A loop proline with a leucine close by on either side marks the binding site on 3-methyl-2-oxobutanoate hydroxymethyltransferase from Flavobacterium. The binder is a 113-residue nanobody. All structures and outcomes here are computed, and none rests on a binding measurement.

Target sequence: MKKLFFVFFLVTNVIRAQEIEPKNVIENFFNGFHKKDTLALRATTHKDIVMQSVAKTKEGNKVTTESFSNFLKSIKSLPENLVFEERILDYKVQSDGLLAHVWTPYEFYVNGNLSHKGTNSFTLVKEKEQWVIIHIIDTRMR

Starting nanobody: DVQLQASGGGSVQAGGSLRLSCVASQNLDESVFLGWYRQVPGSQRERVALIAGGDAYYAGSVEGRFTISRDNAKNSIYLQMNNLKPEDSAVYYCRAFFFFSYWGQGTQVTVSS

Computed backbone of the complex, before any changes:
């Protein structure tokens, strides 16, 4: 009886590591992106991440796929004084605790000037108690 | 799929000029960054020139000699190369990208002393 009360008190006082929610993972991804921080970008993603884009062409909508490692190389190679911002207009989040989806309409700015708009679709999975991005697909519109 | 076709390479004596062209199969104004890169055998591709947000960026070794430009009506980007030096000899690639990259096949530039 007395030891059961003590065990209950210890369980209720256990400090738990704060989980980073799906939205916060996406925010960290964009912070890394804007800083050209390839380590920060890698930290938000699954090793098997798939990156895609949808472009409208005269022959119809076309899907392209890019490797995440090539994306990181491209970001690292940009001029240091080039400033860009993907400005997220909304976060629409759905999750069942194992799978999450984040829908983000956006505006993209280069050196303070609007370049284009579009939407990102992020799929995240919980792996070892951490949400990580496993799929990104976007649209780009004028 | 976006395809880029680079042309205009060739052989020229030092001090000469060449103009490279790159034509896209699709509208280039969907691309955020447009650029020219070059590679010598055994080295990584290096950025030569880039257009982003209406601004042009150049590698220090070509600034003042090379000019990047675009013509949206022709879905094309250009690299005007003046006062060429032997160290400018390389395969030149055009590139269009935002998260994703599209590369041209490359065009050889050879500058003899």
């Amino acid at each position: 009886m007395k030891k059961l009360f003590f065990v209950f008190f210890l369980v209720t006082n256990v400090i738990r590591a704060q989980e980073i929610e799906p939205k916060n993972v996406i925010e960290n991804f964009f912070n890394g992106f804007h800083k050209k921080d390839t380590l920060a970008l890698r930290a938000t993603t699954h090793k098997d991440i798939v990156m895609q884009s949808v472009a409208k062409t005269k022959e119809g909508n076309k899907v392209t796929t890019e490797s995440f490692s090539n994306f990181l190389k491209s970001i690292k190679s940009l001029p240091e004084n080039l400033v860009f911002e993907e400005r997220i207009l909304d976060y629409k989040v759905q999750s069942d605790g194992l799978l999450a989806h984040v829908w983000t309409p956006y505006e993209f700015y280069v050196n303070g000037n609007l370049s284009h708009k579009g939407t990102n679709s992020f799929t995240l999975v919980k792996e070892k108690e951490q949400w990580v991005i496993i799929h990104i697909i976007d649209t780009r519109m004028r | 799929d976006v395809q880029l076709q680079a042309s205009g390479g060739g052989s020229v004596q030092a001090g000469g000029s060449l103009r490279l062209s790159c034509v896209a199969s699709q509208n280039l104004d969907e691309s955020v960054f447009l650029g020219w890169y070059r590679q010598v055998p055994g080295s990584q591709r290096e950025r030569v020139a880039l257009i982003a947000g209406g601004d042009a960026y150049y590698a220090g070794s070509v600034e003042g000699r090379f000019t990047i430009s675009r013509d949206n009506a022709k879905n094309s980007i250009y690299l005007q190369m003046n006062n060429l030096k032997p160290e400018d000899s390389a395969v030149y690639y055009c590139r269009a990208f935002f998260f994703f990259s599209y590369w041209g096949q490359g065009t050889q530039v050879t500058v003899s002393s």

Numbering runs sequentially along each chain rather than following an antibody scheme. All substitutions are in the nanobody.

## Variant 1: F33N

F33N is predicted to destabilize the complex severely. In CDR1, the binder's Phe33 rests against target Leu78, Leu82 and Val110, whereas the asparagine variant yields no reliable binding pose. A small polar amide is probably a poor match for this hydrophobic patch.

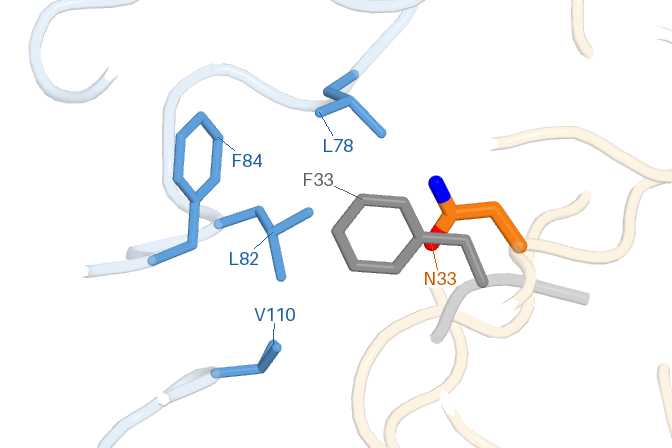
F33N near target Leu78, Leu82, Phe84 and Val110, with the old side chain gray, the new one orange and target residues blue. Each close-up shows one of several predicted models, with close polar atoms joined by dashes; some don't hold up in repeat predictions, and the text doesn't count them.

## Variant 2: E30F/G54E

E30F/G54E is predicted to bind more tightly and becomes the best design so far. In CDR1, Glu30 only grazes target Lys56 and Arg140, while phenylalanine lies along Arg140, Met141 and Arg142. In CDR2, Glu54 just reaches target Asn113, where glycine has no lasting contact. Binder Phe98 also gains a backbone hydrogen bond to target Arg140. Either substitution could account for the gain.

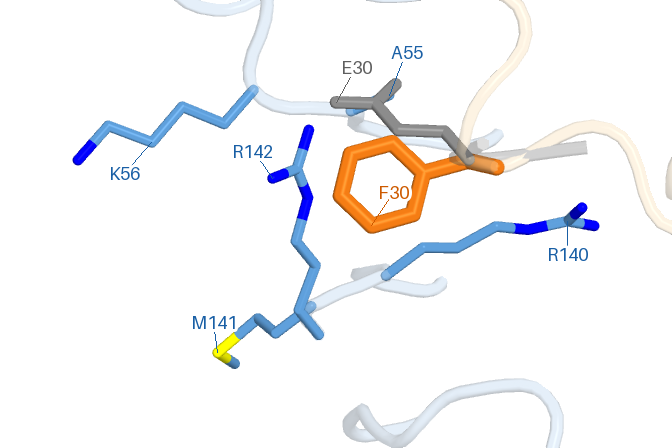
E30F with target Lys56, Arg140, Met141 and Arg142.

## Variant 3: S31V/F99G

Predicted affinity is higher with S31V/F99G, and both substitutions are carried forward. Binder position 31 has no persistent target contact before or after. In CDR3, Phe99 gives up packing against target Met51 and Phe71, and glycine forms a backbone hydrogen bond to target Thr64. Binder Phe98 now meets Phe71, while binder Phe100 leaves target Ser53 and Glu66. Glycine may let the loop resettle, although its effect is not isolated.

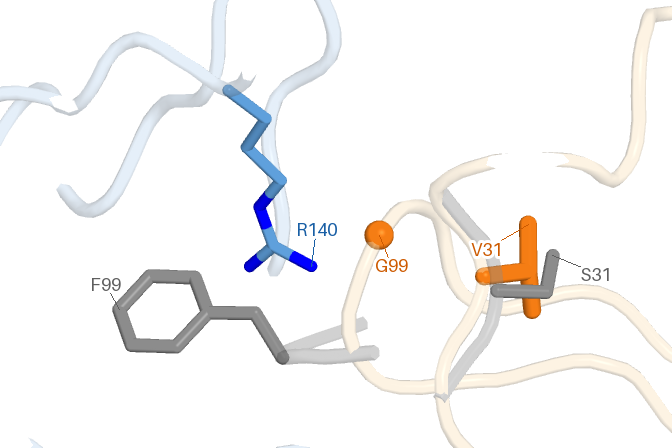
S31V/F99G with target Arg140, the old binder overlaid on the new pose.

## Variant 4: D55S/F98W

D55S/F98W leaves predicted affinity about unchanged and is not kept. Serine preserves the hydrogen bond from CDR2 to target Asn111. In CDR3, tryptophan retains the contacts with target Phe33, Phe71, Phe108 and Arg140 and adds Ser74, Ile75, Leu78 and Phe84. This largely hydrophobic pocket appears to accommodate a bigger ring, but the pair brings no net benefit.

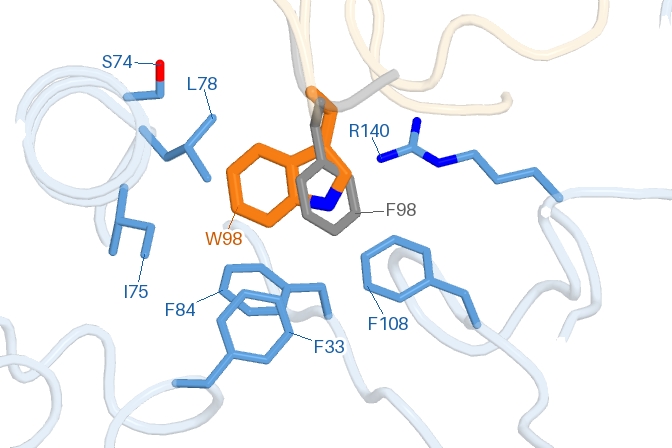
F98W among target Phe33, Ile75, Leu78, Phe84 and Phe108.

## Variant 5: Y57R/F97M

Y57R/F97M ranks lower than the best design so far. Tyr57 in CDR2 covers target Pro79 and Leu82 and hydrogen-bonds to Asn111. Arginine keeps Leu82 and bonds to target Asn81, but loses Pro79 and Asn111. In CDR3, methionine preserves the contacts with target Ser74 and Leu78, so the missing tyrosine is the likelier cause.

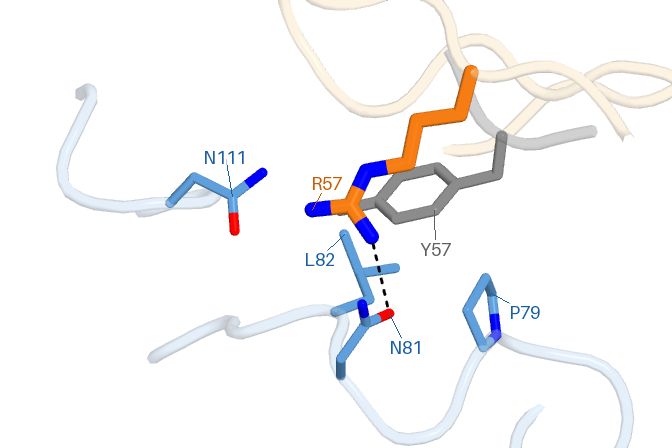
Y57R with target Pro79, Asn81, Leu82 and Asn111.

## Variant 6: F33L/A52G

F33L/A52G is predicted to bind far more weakly. Leucine still reaches target Leu78 but not Leu82, and glycine removes the CDR2 methyl group that also rests on Leu82. Shrinking both side chains probably leaves that target leucine poorly covered.

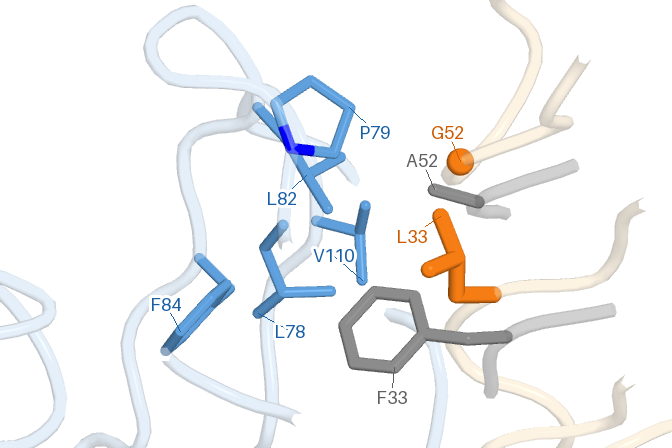
F33L/A52G with target Leu78, Pro79, Leu82 and Val110.

## Variant 7: Y57N/Y102H

Y57N/Y102H is expected to hurt binding. Asparagine stays against target Pro79 but loses Leu82 and the Asn111 hydrogen bond. In CDR3, histidine forfeits only a marginal contact with target Thr64. This again suggests that tyrosine suits binder position 57 because it combines a broad ring with a polar tip.

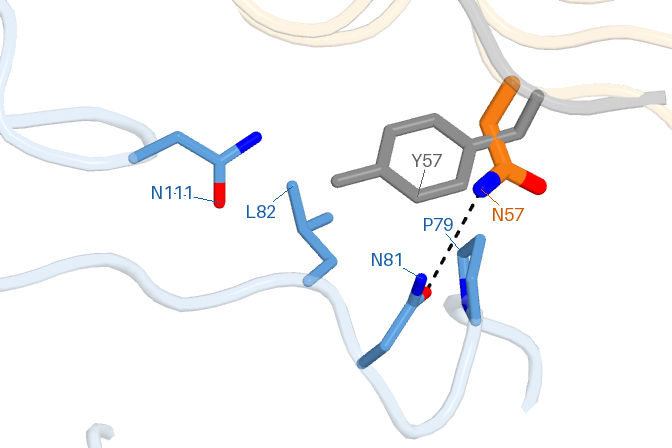
Y57N with target Pro79, Asn81, Leu82 and Asn111.

## Variant 8: S101D

S101D is predicted to stabilize the complex and joins the best design so far. The CDR3 serine sits against target Glu66. Aspartate forms a hydrogen bond to Asn70 on a target helix, and binder Phe98 gains contact with target Ile75. These gains apparently outweigh placing a negative charge near Glu66.

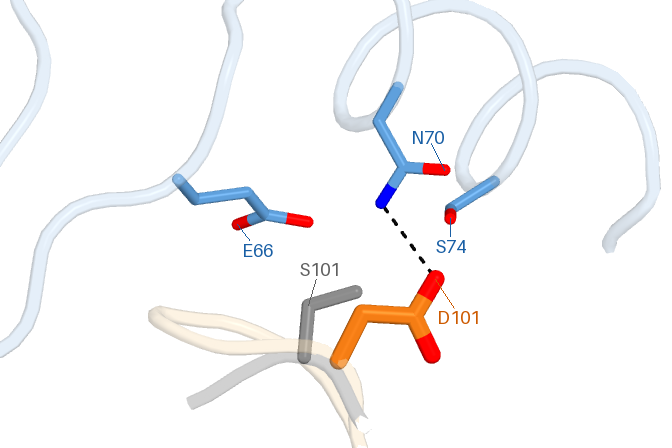
S101D with target Glu66, Asn70 and Ser74.

## Variant 9: F100L/D101P

With F100L/D101P, predicted affinity is lower. Leucine fails to hold the contact between binder Phe100 and target Thr64. Proline lies against target Glu66 but cannot supply the side-chain hydrogen bond to Asn70. Binder Glu54 also loses target Asn113, its hydrogen-bond partner in the best design so far. Any of these losses could contribute.

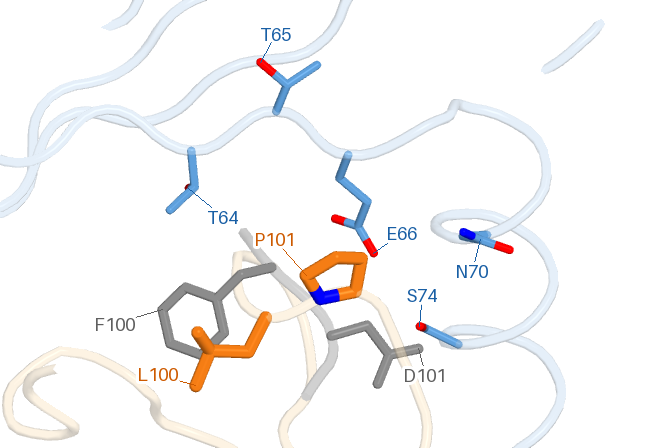
F100L/D101P with target Thr64, Glu66 and Asn70.

## Variant 10: F30G/F100G

F30G/F100G is predicted to destabilize the complex. Binder Gly30 keeps the backbone hydrogen bond to target Arg140 but has no side chain to lay along Arg140, Met141 and Arg142. Binder Gly100 only skims target Thr64 and Glu66, and the neighbouring Gly99 loses its backbone bond to Glu66. Lost packing or a more flexible CDR3 could explain the decline.

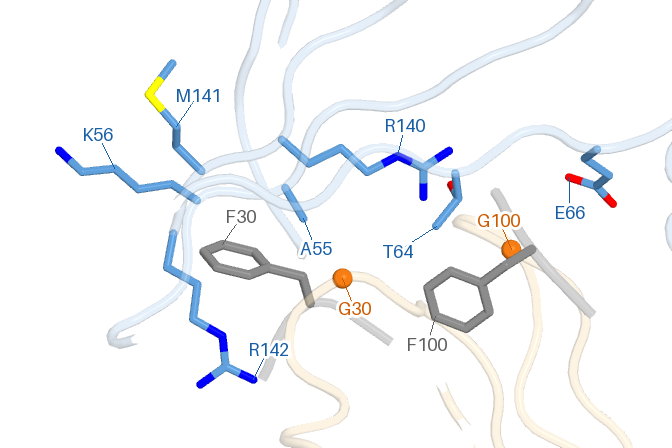
F30G/F100G with target Thr64, Glu66, Arg140, Met141 and Arg142.

## Variant 11: A52L/Y102L

A52L/Y102L ranks far lower. Binder Leu52 keeps target Leu82 and adds Val110, while position 102 loses its faint contact with target Thr64. Binder Glu54 separates from target Asn113, and binder Phe98 from target Ile75. Extra bulk at position 52 may displace CDR2, although the contacts do not fully explain so large a drop.

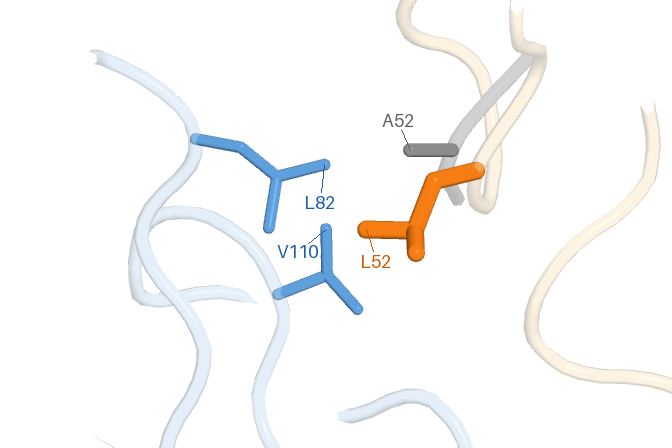
A52L with target Leu82 and Val110.

## Variant 12: D55V/Y57F

The D55V/Y57F variant is predicted to bind more weakly. Valine touches target Asn111, and phenylalanine covers target Pro79, Asn81 and Leu82, but neither side chain can hydrogen-bond to Asn111 as its predecessor does. Binder Glu54 also loses target Asn113. Nonpolar contact seems a poor replacement for hydrogen bonding at this target loop.

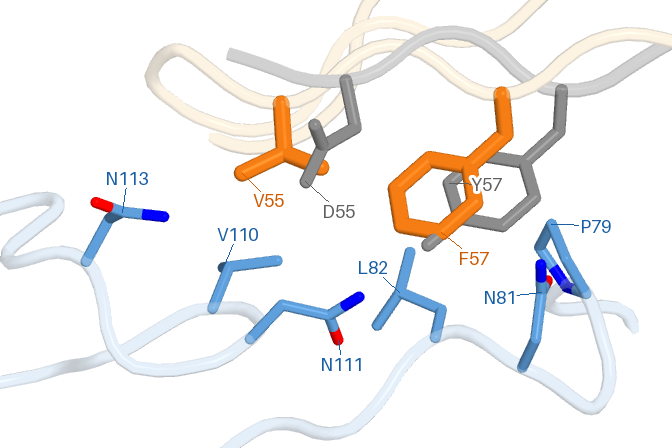
D55V/Y57F with target Pro79, Leu82, Asn111 and Asn113.

## Variant 13: G53A/D55E

G53A/D55E is expected to hurt. In CDR2, alanine firms up a glancing contact with target Val110, and glutamate keeps the bond to target Asn111 while adding packing there. However, binder Glu54, between the two, loses target Asn113. The larger neighbours may shift this turn out of position.

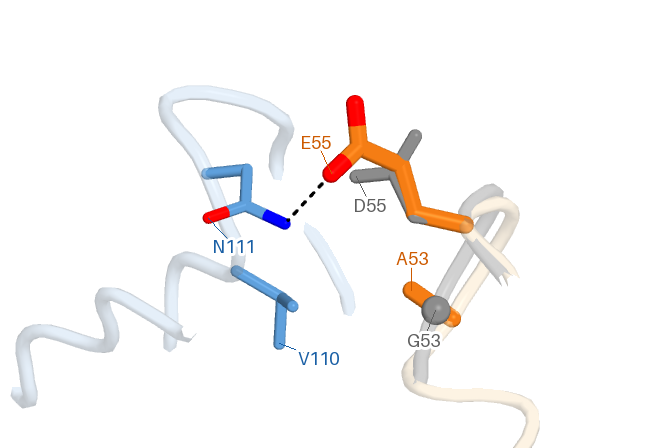
G53A/D55E with target Val110 and Asn111.

## Variant 14: F30M/G99D

F30M/G99D ranks about level with the best design so far and is not adopted. Methionine reproduces the ring's contacts with target Arg140, Met141 and Arg142. Aspartate trades backbone bonds to target Thr64 and Glu66 for contact with Ser53, near the like-charged target Asp138. A new backbone bond between binder Ser25 and target Lys58 may partly compensate.

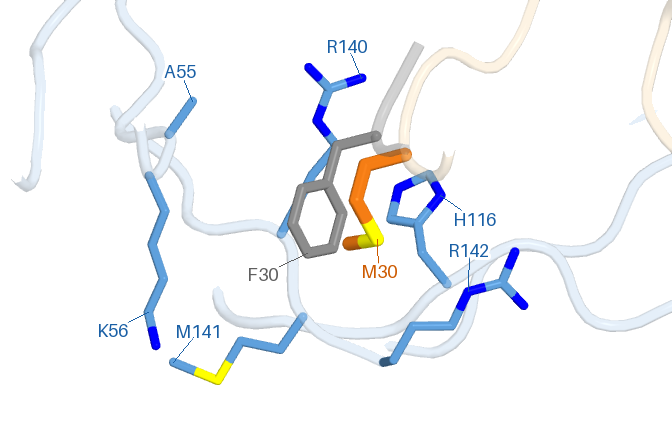
F30M with target His116, Arg140, Met141 and Arg142.

## Variant 15: F30G

F30G alone makes little difference to predicted affinity and is not kept. Glycine gives up the packing along target Arg140 to Arg142 and the backbone bond to Arg140, merely brushing Arg142. Binder Val32 also leaves target Phe108. The ring thus appears dispensable, which points to F100G, alone or in combination, as the liability in variant 10. The gain in variant 2 may likewise owe more to removing binder Glu30 or adding Glu54.

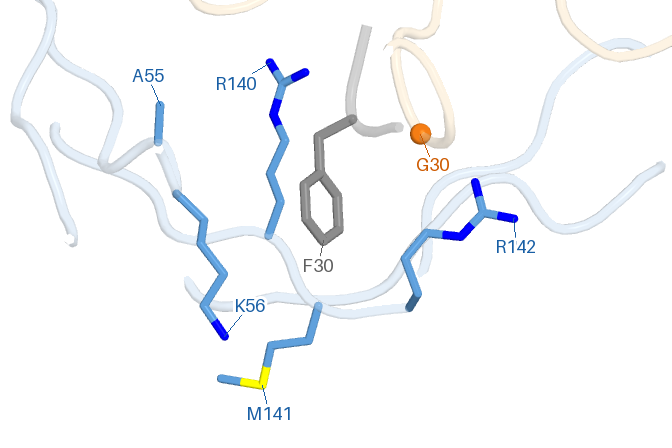
F30G with target Lys56, Arg140, Met141 and Arg142.

## The resulting design

The best design overall carries E30F/S31V/G54E/F99G/S101D. It ranks far higher than the starting nanobody, and its interface is predicted with confidence.

Final sequence: DVQLQASGGGSVQAGGSLRLSCVASQNLDFVVFLGWYRQVPGSQRERVALIAGEDAYYAGSVEGRFTISRDNAKNSIYLQMNNLKPEDSAVYYCRAFFGFDYWGQGTQVTVSS

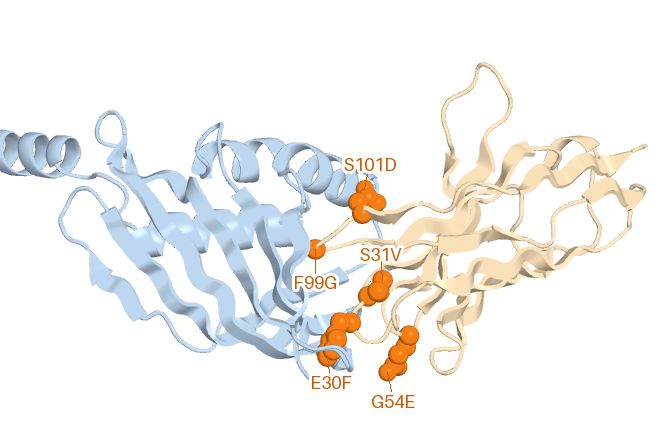
The whole final complex, with the target pale blue, the binder pale orange and side chains that differ from the start as orange spheres.

## What this target wants from a binder

The predictions favor close hydrophobic cover over target Leu78, Pro79 and Leu82, supplied by binder Phe33, a small Ala52 and Tyr57. Beside this patch, they favor polar side chains at binder positions 54, 55 and 57 that hydrogen-bond to target Asn111 and Asn113.

In CDR3, the favored arrangement has an aromatic residue at 98 facing target Phe33, Phe71 and Phe108, followed by Gly99, Phe100 against target Thr64, and Asp101 bonded to target Asn70. Binder position 30 is permissive, tolerating phenylalanine, methionine or glycine.

The predictions argue against shrinking binder Phe33 or Phe100, resizing Ala52, replacing Tyr57 or enlarging both neighbours of Glu54. Only positions 30, 33 and 101 are tested by single substitutions, so the other preferences are inferred from pairs.